# Editing a minibinder against a thioesterase domain-containing protein

The target was a thioesterase domain-containing protein from a Syntrophomonadaceae bacterium.

Target sequence: MRDIPVLKTTSINLKHLGVGNVGIEMMVAKEFENSRGVLHGGLIATLADTAMGLSMLTLDFRGVTLELNINYLAPVQIGAKLTAQGQVLHAGTNTLIAEASVYNDEQVLVAKSRGTFFRSKR

Starting binder sequence: VNWVSPSDSSLEGLTSREANRRFVSAAKRNIRRRAKASGGTRKARKLARRQERHADDVLRHLDALN

Co-folded model of the target and the binder:
Amino acid sequence: MRDIPVLKTTSINLKHLGVGNVGIEMMVAKEFENSRGVLHGGLIATLADTAMGLSMLTLDFRGVTLELNINYLAPVQIGAKLTAQGQVLHAGTNTLIAEASVYNDEQVLVAKSRGTFFRSKR
Amino acid sequence: VNWVSPSDSSLEGLTSREANRRFVSAAKRNIRRRAKASGGTRKARKLARRQERHADDVLRHLDALN
């Protein structure tokens, strides 16, 4: 996934790094608030996709997203710290399946995502 | 296999770029340690070099985001 301007105004820190798995965290800043005082769902989806993309890089897999599914399971308040944990589930020659779980700072699962990716570099 | 799991709270006060650089440095040290613990064979060293390159790729990608 290419960078998205909204992520450039926030900081992403590594929390976990391994083979086919990367954990990242991000603080939810006020400017990402929707009209109801909670985080925009698009930002959560972007964080999940980033965790999956970094997980693919640990396997030398670069590609484009073919499909991305996300379920929003709880609201996220401004000021919360989000942790996204990415995990590659299947790495084929040209296709990769990964998932990401997004937690708040109370370790509540706030979103779950799965993606299918197609290799773009050989 | 995890190269580095928990983040040290002593990284507080650093920019994300600085914190991530230190995190990846620790991962690369652990990758090298595992290769040595596995006998330091040619196969182990080749795998370690590949894994270090992948860790550097992650850092480069995050630097572009931060």

All structures and effects on binding were computed, and none was tested by experiment.

## Round 1: serine 5 to methionine, leucine 62 to glutamate

These binder edits gave a large predicted loss and were discarded. Ser5 had hydrogen-bonded to target His16, while Leu62, in the second helix, had rested against target Ile12, Leu14 and Leu54. The variant could not be placed reliably on the target. Burying a carboxylate in that nonpolar patch was a plausible cause, although either edit could have contributed.

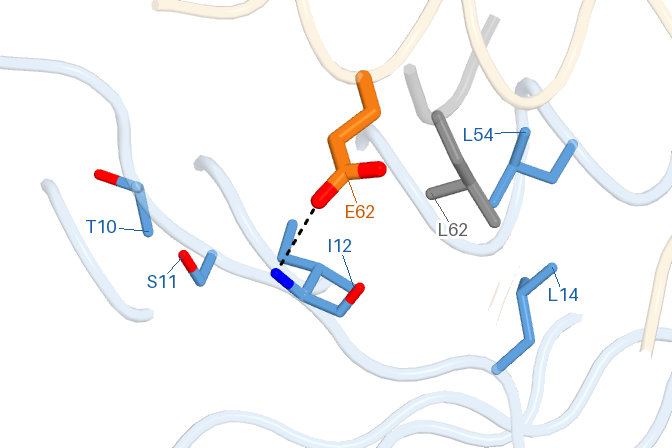
Leucine 62 to glutamate near target Ile12, Leu14 and Leu54, with the old side chain gray, the new one orange and target residues blue. Dashes in these pictures mark polar contacts in a single prediction; the description keeps to bonds found in a majority of the models.

## Round 2: asparagine 2 to threonine, arginine 53 to histidine

Predicted binding was essentially unchanged, and the starting sequence remained the working design. In the binder's N-terminal loop, Thr2 still lay against target His16 but lacked the hydrogen bond of Asn2, suggesting that this bond was dispensable. Neither residue at position 53 made a stable target contact.

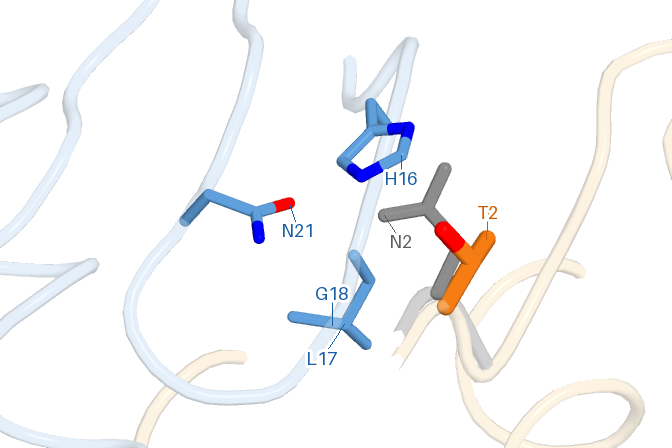
Asparagine 2 to threonine beside target His16, Leu17 and Gly18.

## Round 3: valine 58 to threonine, arginine 60 to tyrosine, leucine 62 to phenylalanine, leucine 65 to methionine

The modelled interface deteriorated sharply, so none of these second-helix edits was kept. Val58 had contacted target Leu14 and Leu17, whereas Thr58 met Leu54 instead. Phe62 kept the partners of leucine, Tyr60 made no stable contact, and Met65 only grazed the target. Binder Asn66 lost its hydrogen bond to the target Ile12 backbone. A hydroxyl among leucines and a bulkier ring at 62 may both have disturbed the fit.

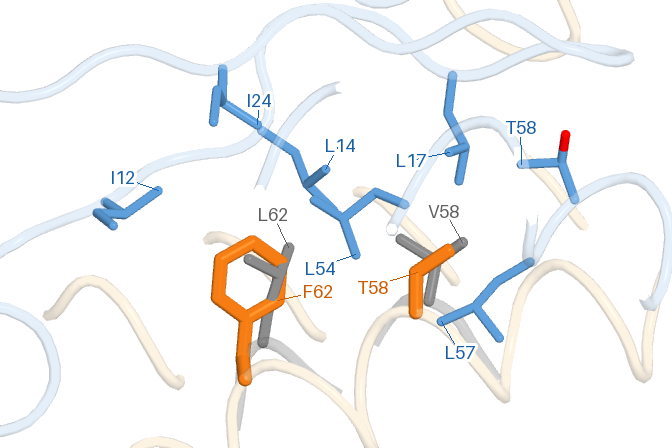
Leucine 62 to phenylalanine and valine 58 to threonine among target Ile12, Leu14, Leu17 and Leu54.

## Round 4: asparagine 2 to proline, arginine 60 to lysine

This pair was computed to be roughly neutral and was not adopted. Pro2 touched target His16 without a hydrogen bond, and Lys60 avoided the close approach of Arg60 to the similarly charged target Arg62. Binder Asn20 and Asn66 gained packing, while Val1 lost its backbone bond to target Val19, so small effects may have cancelled.

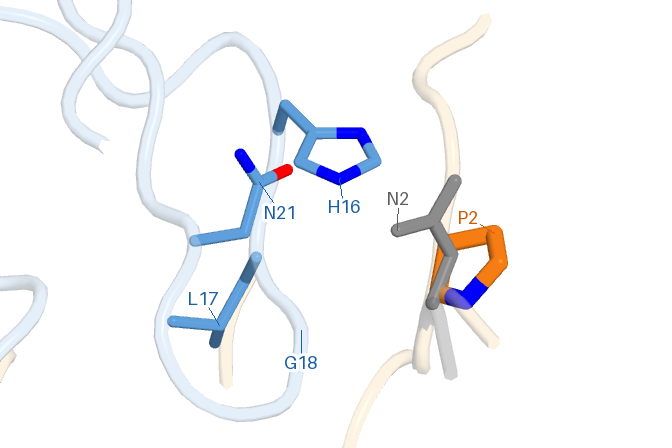
Asparagine 2 to proline beside target His16, Leu17 and Gly18.

## Round 5: serine 5 to glutamate, valine 58 to phenylalanine

A large predicted loss ruled out this variant. Glu5 gave up the hydrogen bond to target His16. Phe58 reached beyond target Leu14 and Leu17 to Val22, Leu54, Leu57 and Thr58, but binder Trp3 lost its own contact with Thr58. The ring may have crowded that site, or the lost bond may have outweighed the added packing.

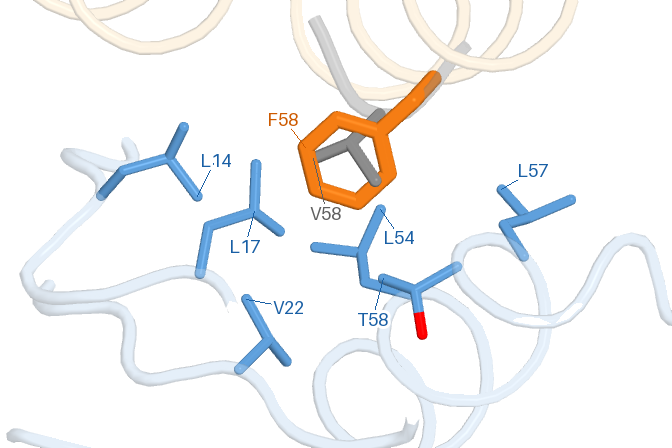
Valine 58 to phenylalanine among target Leu14, Leu17, Val22, Leu54, Leu57 and Thr58.

## Round 6: valine 58 to isoleucine, leucine 62 to isoleucine, alanine 64 to leucine, asparagine 66 to histidine

The combination was computed to be unfavorable and was dropped. Ile58 added contacts with target Leu54, Leu57 and Thr58, but Ile62 no longer reached target Ile12. His66 preserved the hydrogen bond to the Ile12 backbone, and position 64 stayed out of steady contact. Side-chain shape, beyond hydrophobicity alone, may therefore have mattered in this patch.

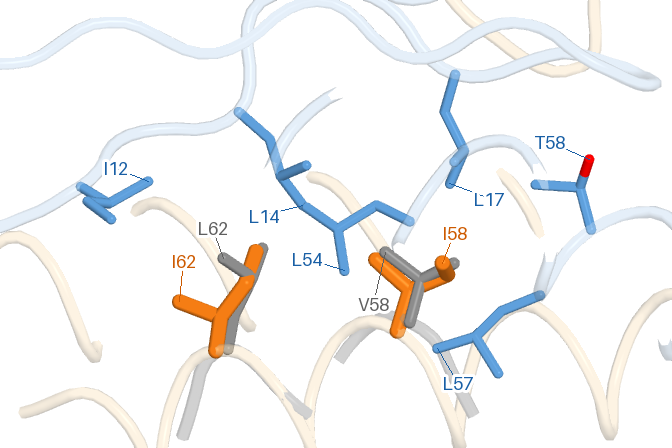
Valine 58 to isoleucine and leucine 62 to isoleucine near target Ile12, Leu14, Leu17 and Leu54.

## Round 7: asparagine 2 to aspartate, phenylalanine 23 to leucine, arginine 60 to phenylalanine, leucine 65 to aspartate

The result was a predicted loss, and the working design stood. Phe23, in the first helix, had spanned target Leu14 through Leu17; the smaller Leu23 covered only Leu14 and Lys15. Asp2 left target His16, Phe60 found no steady partner, and Asp65 merely brushed target Lys8. Binder Asn66 also lost its bond to target Ile12. Reduced coverage of the target strand was one likely contributor.

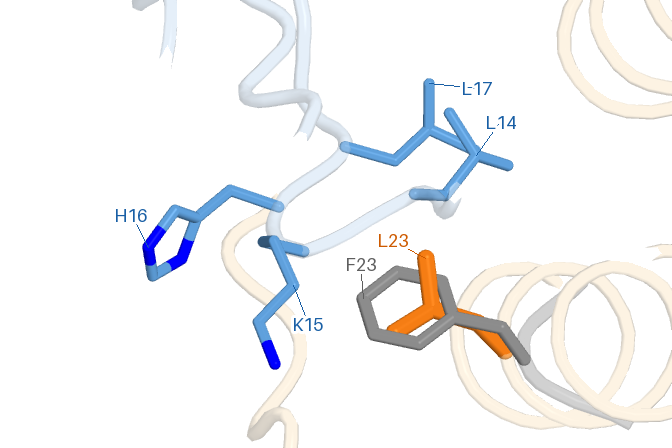
Phenylalanine 23 to leucine against target Leu14, Lys15, His16 and Leu17.

## Round 8: valine 1 to threonine, valine 4 to phenylalanine

The modelled interface improved, and both edits entered the working design. Thr1 retained the packing and backbone hydrogen bond with target Val19, and Phe4 retained the backbone bond with target Leu17. Binder Ser5 gained packing against target His16, Asn2 lost its bond to that residue, and Arg60 no longer lay close to target Arg62. These indirect shifts did not clearly explain the gain.

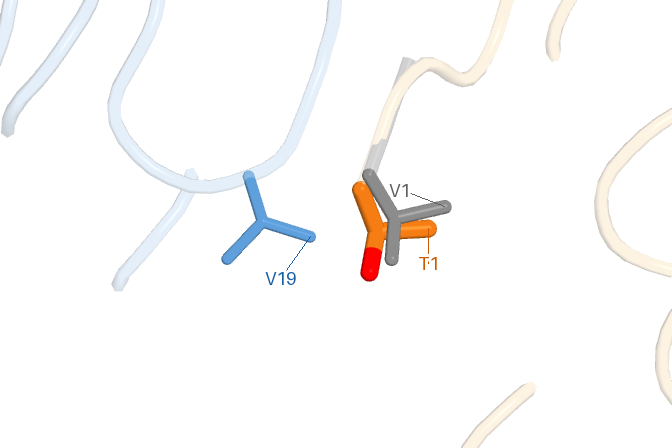
Valine 1 to threonine beside target Val19.

## Round 9: asparagine 2 to valine, alanine 26 to isoleucine, histidine 54 to glutamine, aspartate 57 to alanine

Together these gave a predicted gain, and all four were carried forward. Gln54 stayed against target Thr58 and Asp60, exchanging a hydrogen bond to the Thr58 backbone for one to Asp60. Ala57 removed a negative charge near target Asp60 but sacrificed a salt bridge with target Arg62. Val2 still touched target His16, and Ile26 had no stable partner. Offering Asp60 a donor and relieving repulsion plausibly helped, although no edit was isolated.

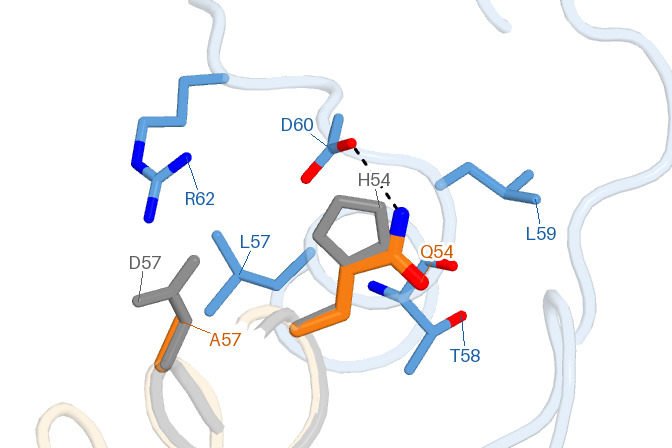
Histidine 54 to glutamine and aspartate 57 to alanine near target Thr58, Asp60 and Arg62.

## Round 10: phenylalanine 4 to leucine, asparagine 66 to arginine

Relative to the updated working design, this pair was computed to be unfavorable and was set aside. Leu4 maintained the backbone bond to target Leu17. At the binder's C-terminus, Arg66 lost the bond to the target Ile12 backbone and only skimmed target Thr9 and Thr10. Arginine may have been too long for that site, though a cost at position 4 remained possible.

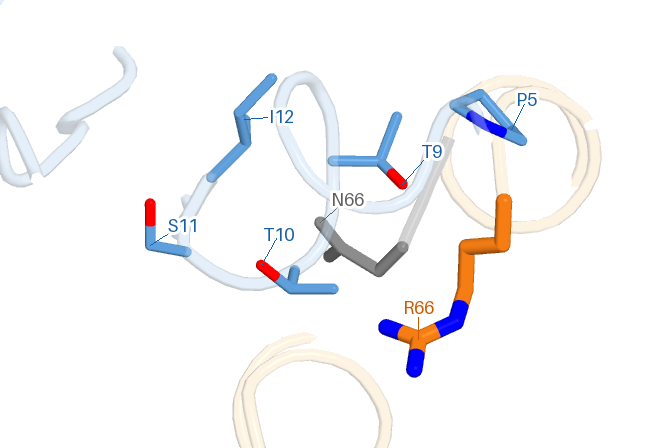
Asparagine 66 to arginine near target Thr9, Thr10, Ser11 and Ile12.

## Round 11: threonine 1 to glutamine, alanine 64 to leucine

Little changed in predicted binding, and neither edit was retained. Gln1 kept both the packing and the backbone bond with target Val19, as might be expected for a bond that needs no particular side chain. Leu64, like alanine, made no lasting contact.

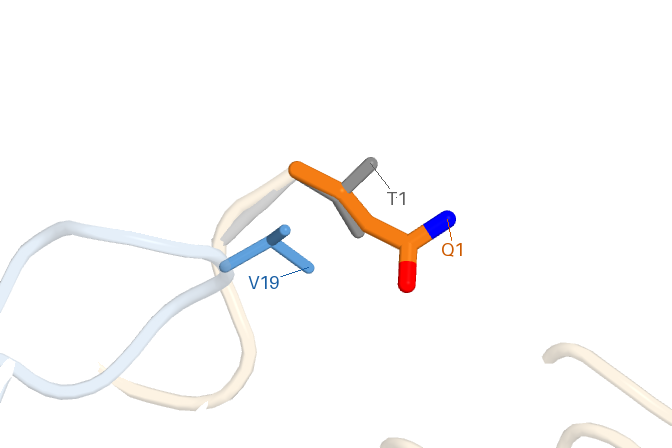
Threonine 1 to glutamine beside target Val19.

## Round 12: threonine 1 to glutamine, proline 6 to alanine

The modelled interface was about as good as before, leaving the working design in place. Gln1 again preserved the contacts with target Val19. Pro6 had scarcely touched target Lys15, whereas Ala6 formed a backbone hydrogen bond with it. Added loop flexibility may have offset that bond.

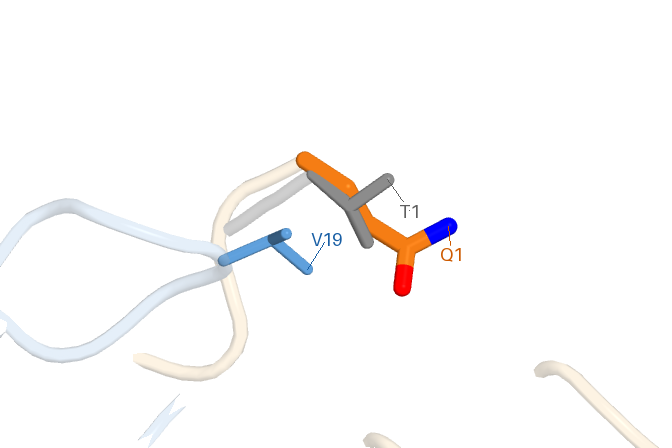
Threonine 1 to glutamine, shown with target Val19.

## Round 13: alanine 27 to lysine, alanine 57 to leucine, histidine 61 to asparagine, asparagine 66 to glycine

This set was computed to be strongly unfavorable and was rejected. Lys27 gained a bond to the target Leu17 backbone, and binder Leu57 settled against target Leu57 and Arg62. However, Asn61 lost contact with target Leu54, and Gly66 lost the bond to target Ile12. Binder Thr1 also left target Val19, and Trp3 lost its backbone bond to Leu17. Lys27 may have competed with the N-terminal loop for the target strand.

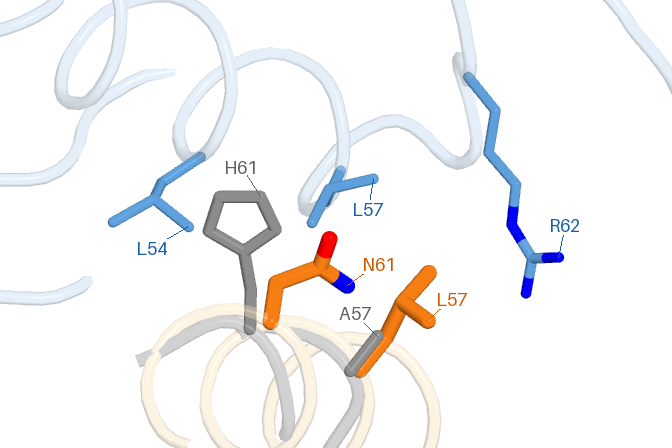
Histidine 61 to asparagine and alanine 57 to leucine near target Leu54, Leu57 and Arg62.

## Round 14: serine 16 to tryptophan, valine 24 to threonine, histidine 61 to serine, leucine 65 to tryptophan

The modelled interface deteriorated, and the edits were not kept. Trp16 contacted target Ser11 and Asn13, Trp65 reached target Thr10, Ile12 and Thr46, and Thr24 remained peripheral. Ser61 largely gave up the packing of His61 against target Leu54 and Leu57. Binder Asn20 also lost packing with target Leu14, and Gln54 its bond to target Asp60. The new aromatic contacts apparently did not compensate.

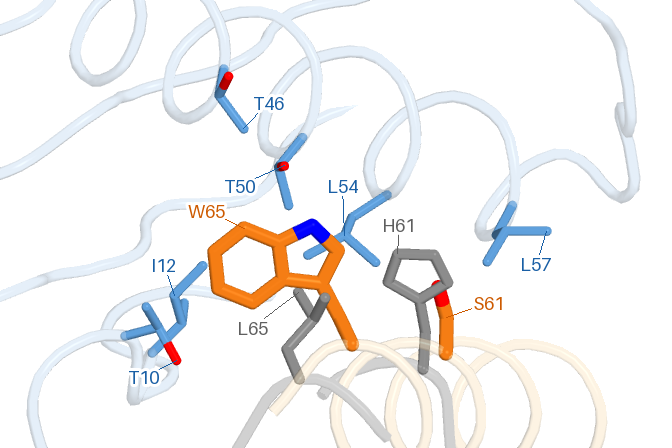
Leucine 65 to tryptophan and histidine 61 to serine near target Thr10, Ile12, Thr46, Leu54 and Leu57.

## Round 15: threonine 1 to glutamine, histidine 61 to valine

No clear predicted gain or loss emerged, so the working design was unchanged. Gln1 held its contacts with target Val19. Val61 lay against target Leu54 and Leu57 as histidine had, and binder Val58 gained contact with Leu57. Position 61 thus seemed to need packing against both leucines more than the imidazole itself.

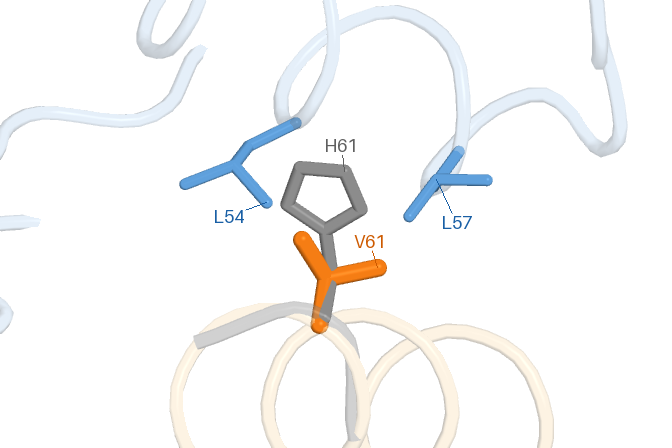
Histidine 61 to valine against target Leu54 and Leu57.

## Round 16: valine 2 to isoleucine, serine 5 to glycine, asparagine 20 to arginine, leucine 65 to methionine

The predicted loss was large, and the variant was discarded. Gly5 lost the hydrogen bond and most contact with target His16. Asn20 had bonded to the backbone of target Ile12 and Leu14 and rested against Leu14; Arg20 kept only the Ile12 bond. These losses probably outweighed the new packing of Met65 with target Leu7 and Thr50. Ile2 touched His16 as valine had.

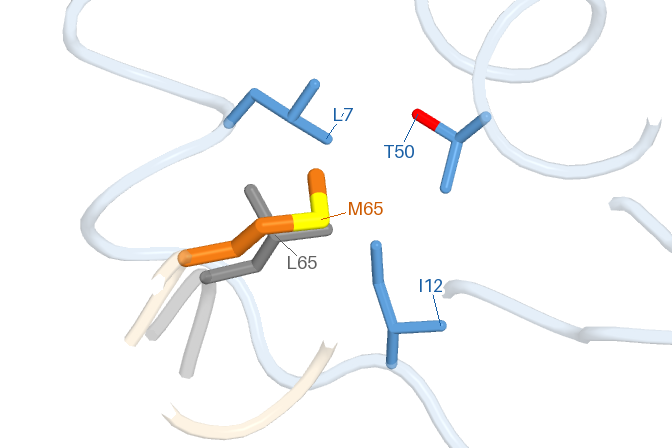
Leucine 65 to methionine near target Leu7, Ile12 and Thr50.

## The resulting design and what the predictions favored

The best design came from round 9 and showed a predicted gain over the start. It carried valine 1 to threonine, asparagine 2 to valine, valine 4 to phenylalanine, alanine 26 to isoleucine, histidine 54 to glutamine and aspartate 57 to alanine.

Final binder sequence: TVWFSPSDSSLEGLTSREANRRFVSIAKRNIRRRAKASGGTRKARKLARRQERQADAVLRHLDALN

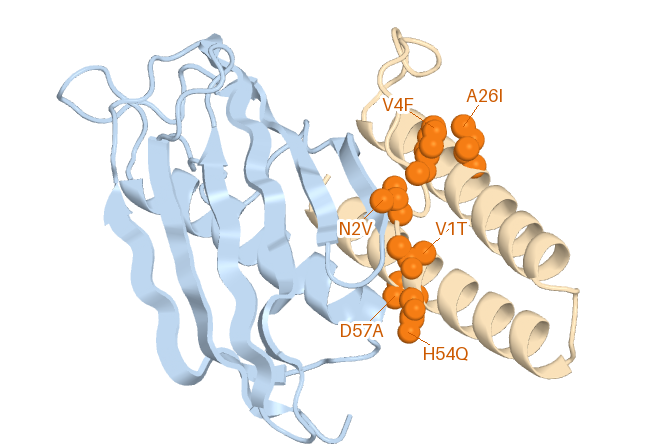
The final complex, with the target pale blue, the binder pale orange and side chains that differ from the start as orange spheres.

Along the target strand, the predictions favored backbone pairing of binder positions 1, 3 and 4 with target Val19 and Leu17, covered by aromatic Trp3 and Phe23. They also favored short polar side chains: Ser5 for target His16, and Asn20 and Asn66 for the target backbone around Ile12.

On the target's leucine-rich patch, the preferred binder residues were aliphatic Val58 and Leu62, with histidine or valine at 61. Near target Asp60, the preferred combination was a neutral donor at 54 and an uncharged residue at 57. Binder positions 1 and 2 tolerated several side chains.

Because edits always came in groups, these preferences remained inferences. The predictions argued against replacing Ser5, introducing polarity or bulk at 58 and 62, shrinking Phe23, placing small polar residues at 61, and trading the hydrogen bonds of Asn20 or Asn66 for peripheral contacts.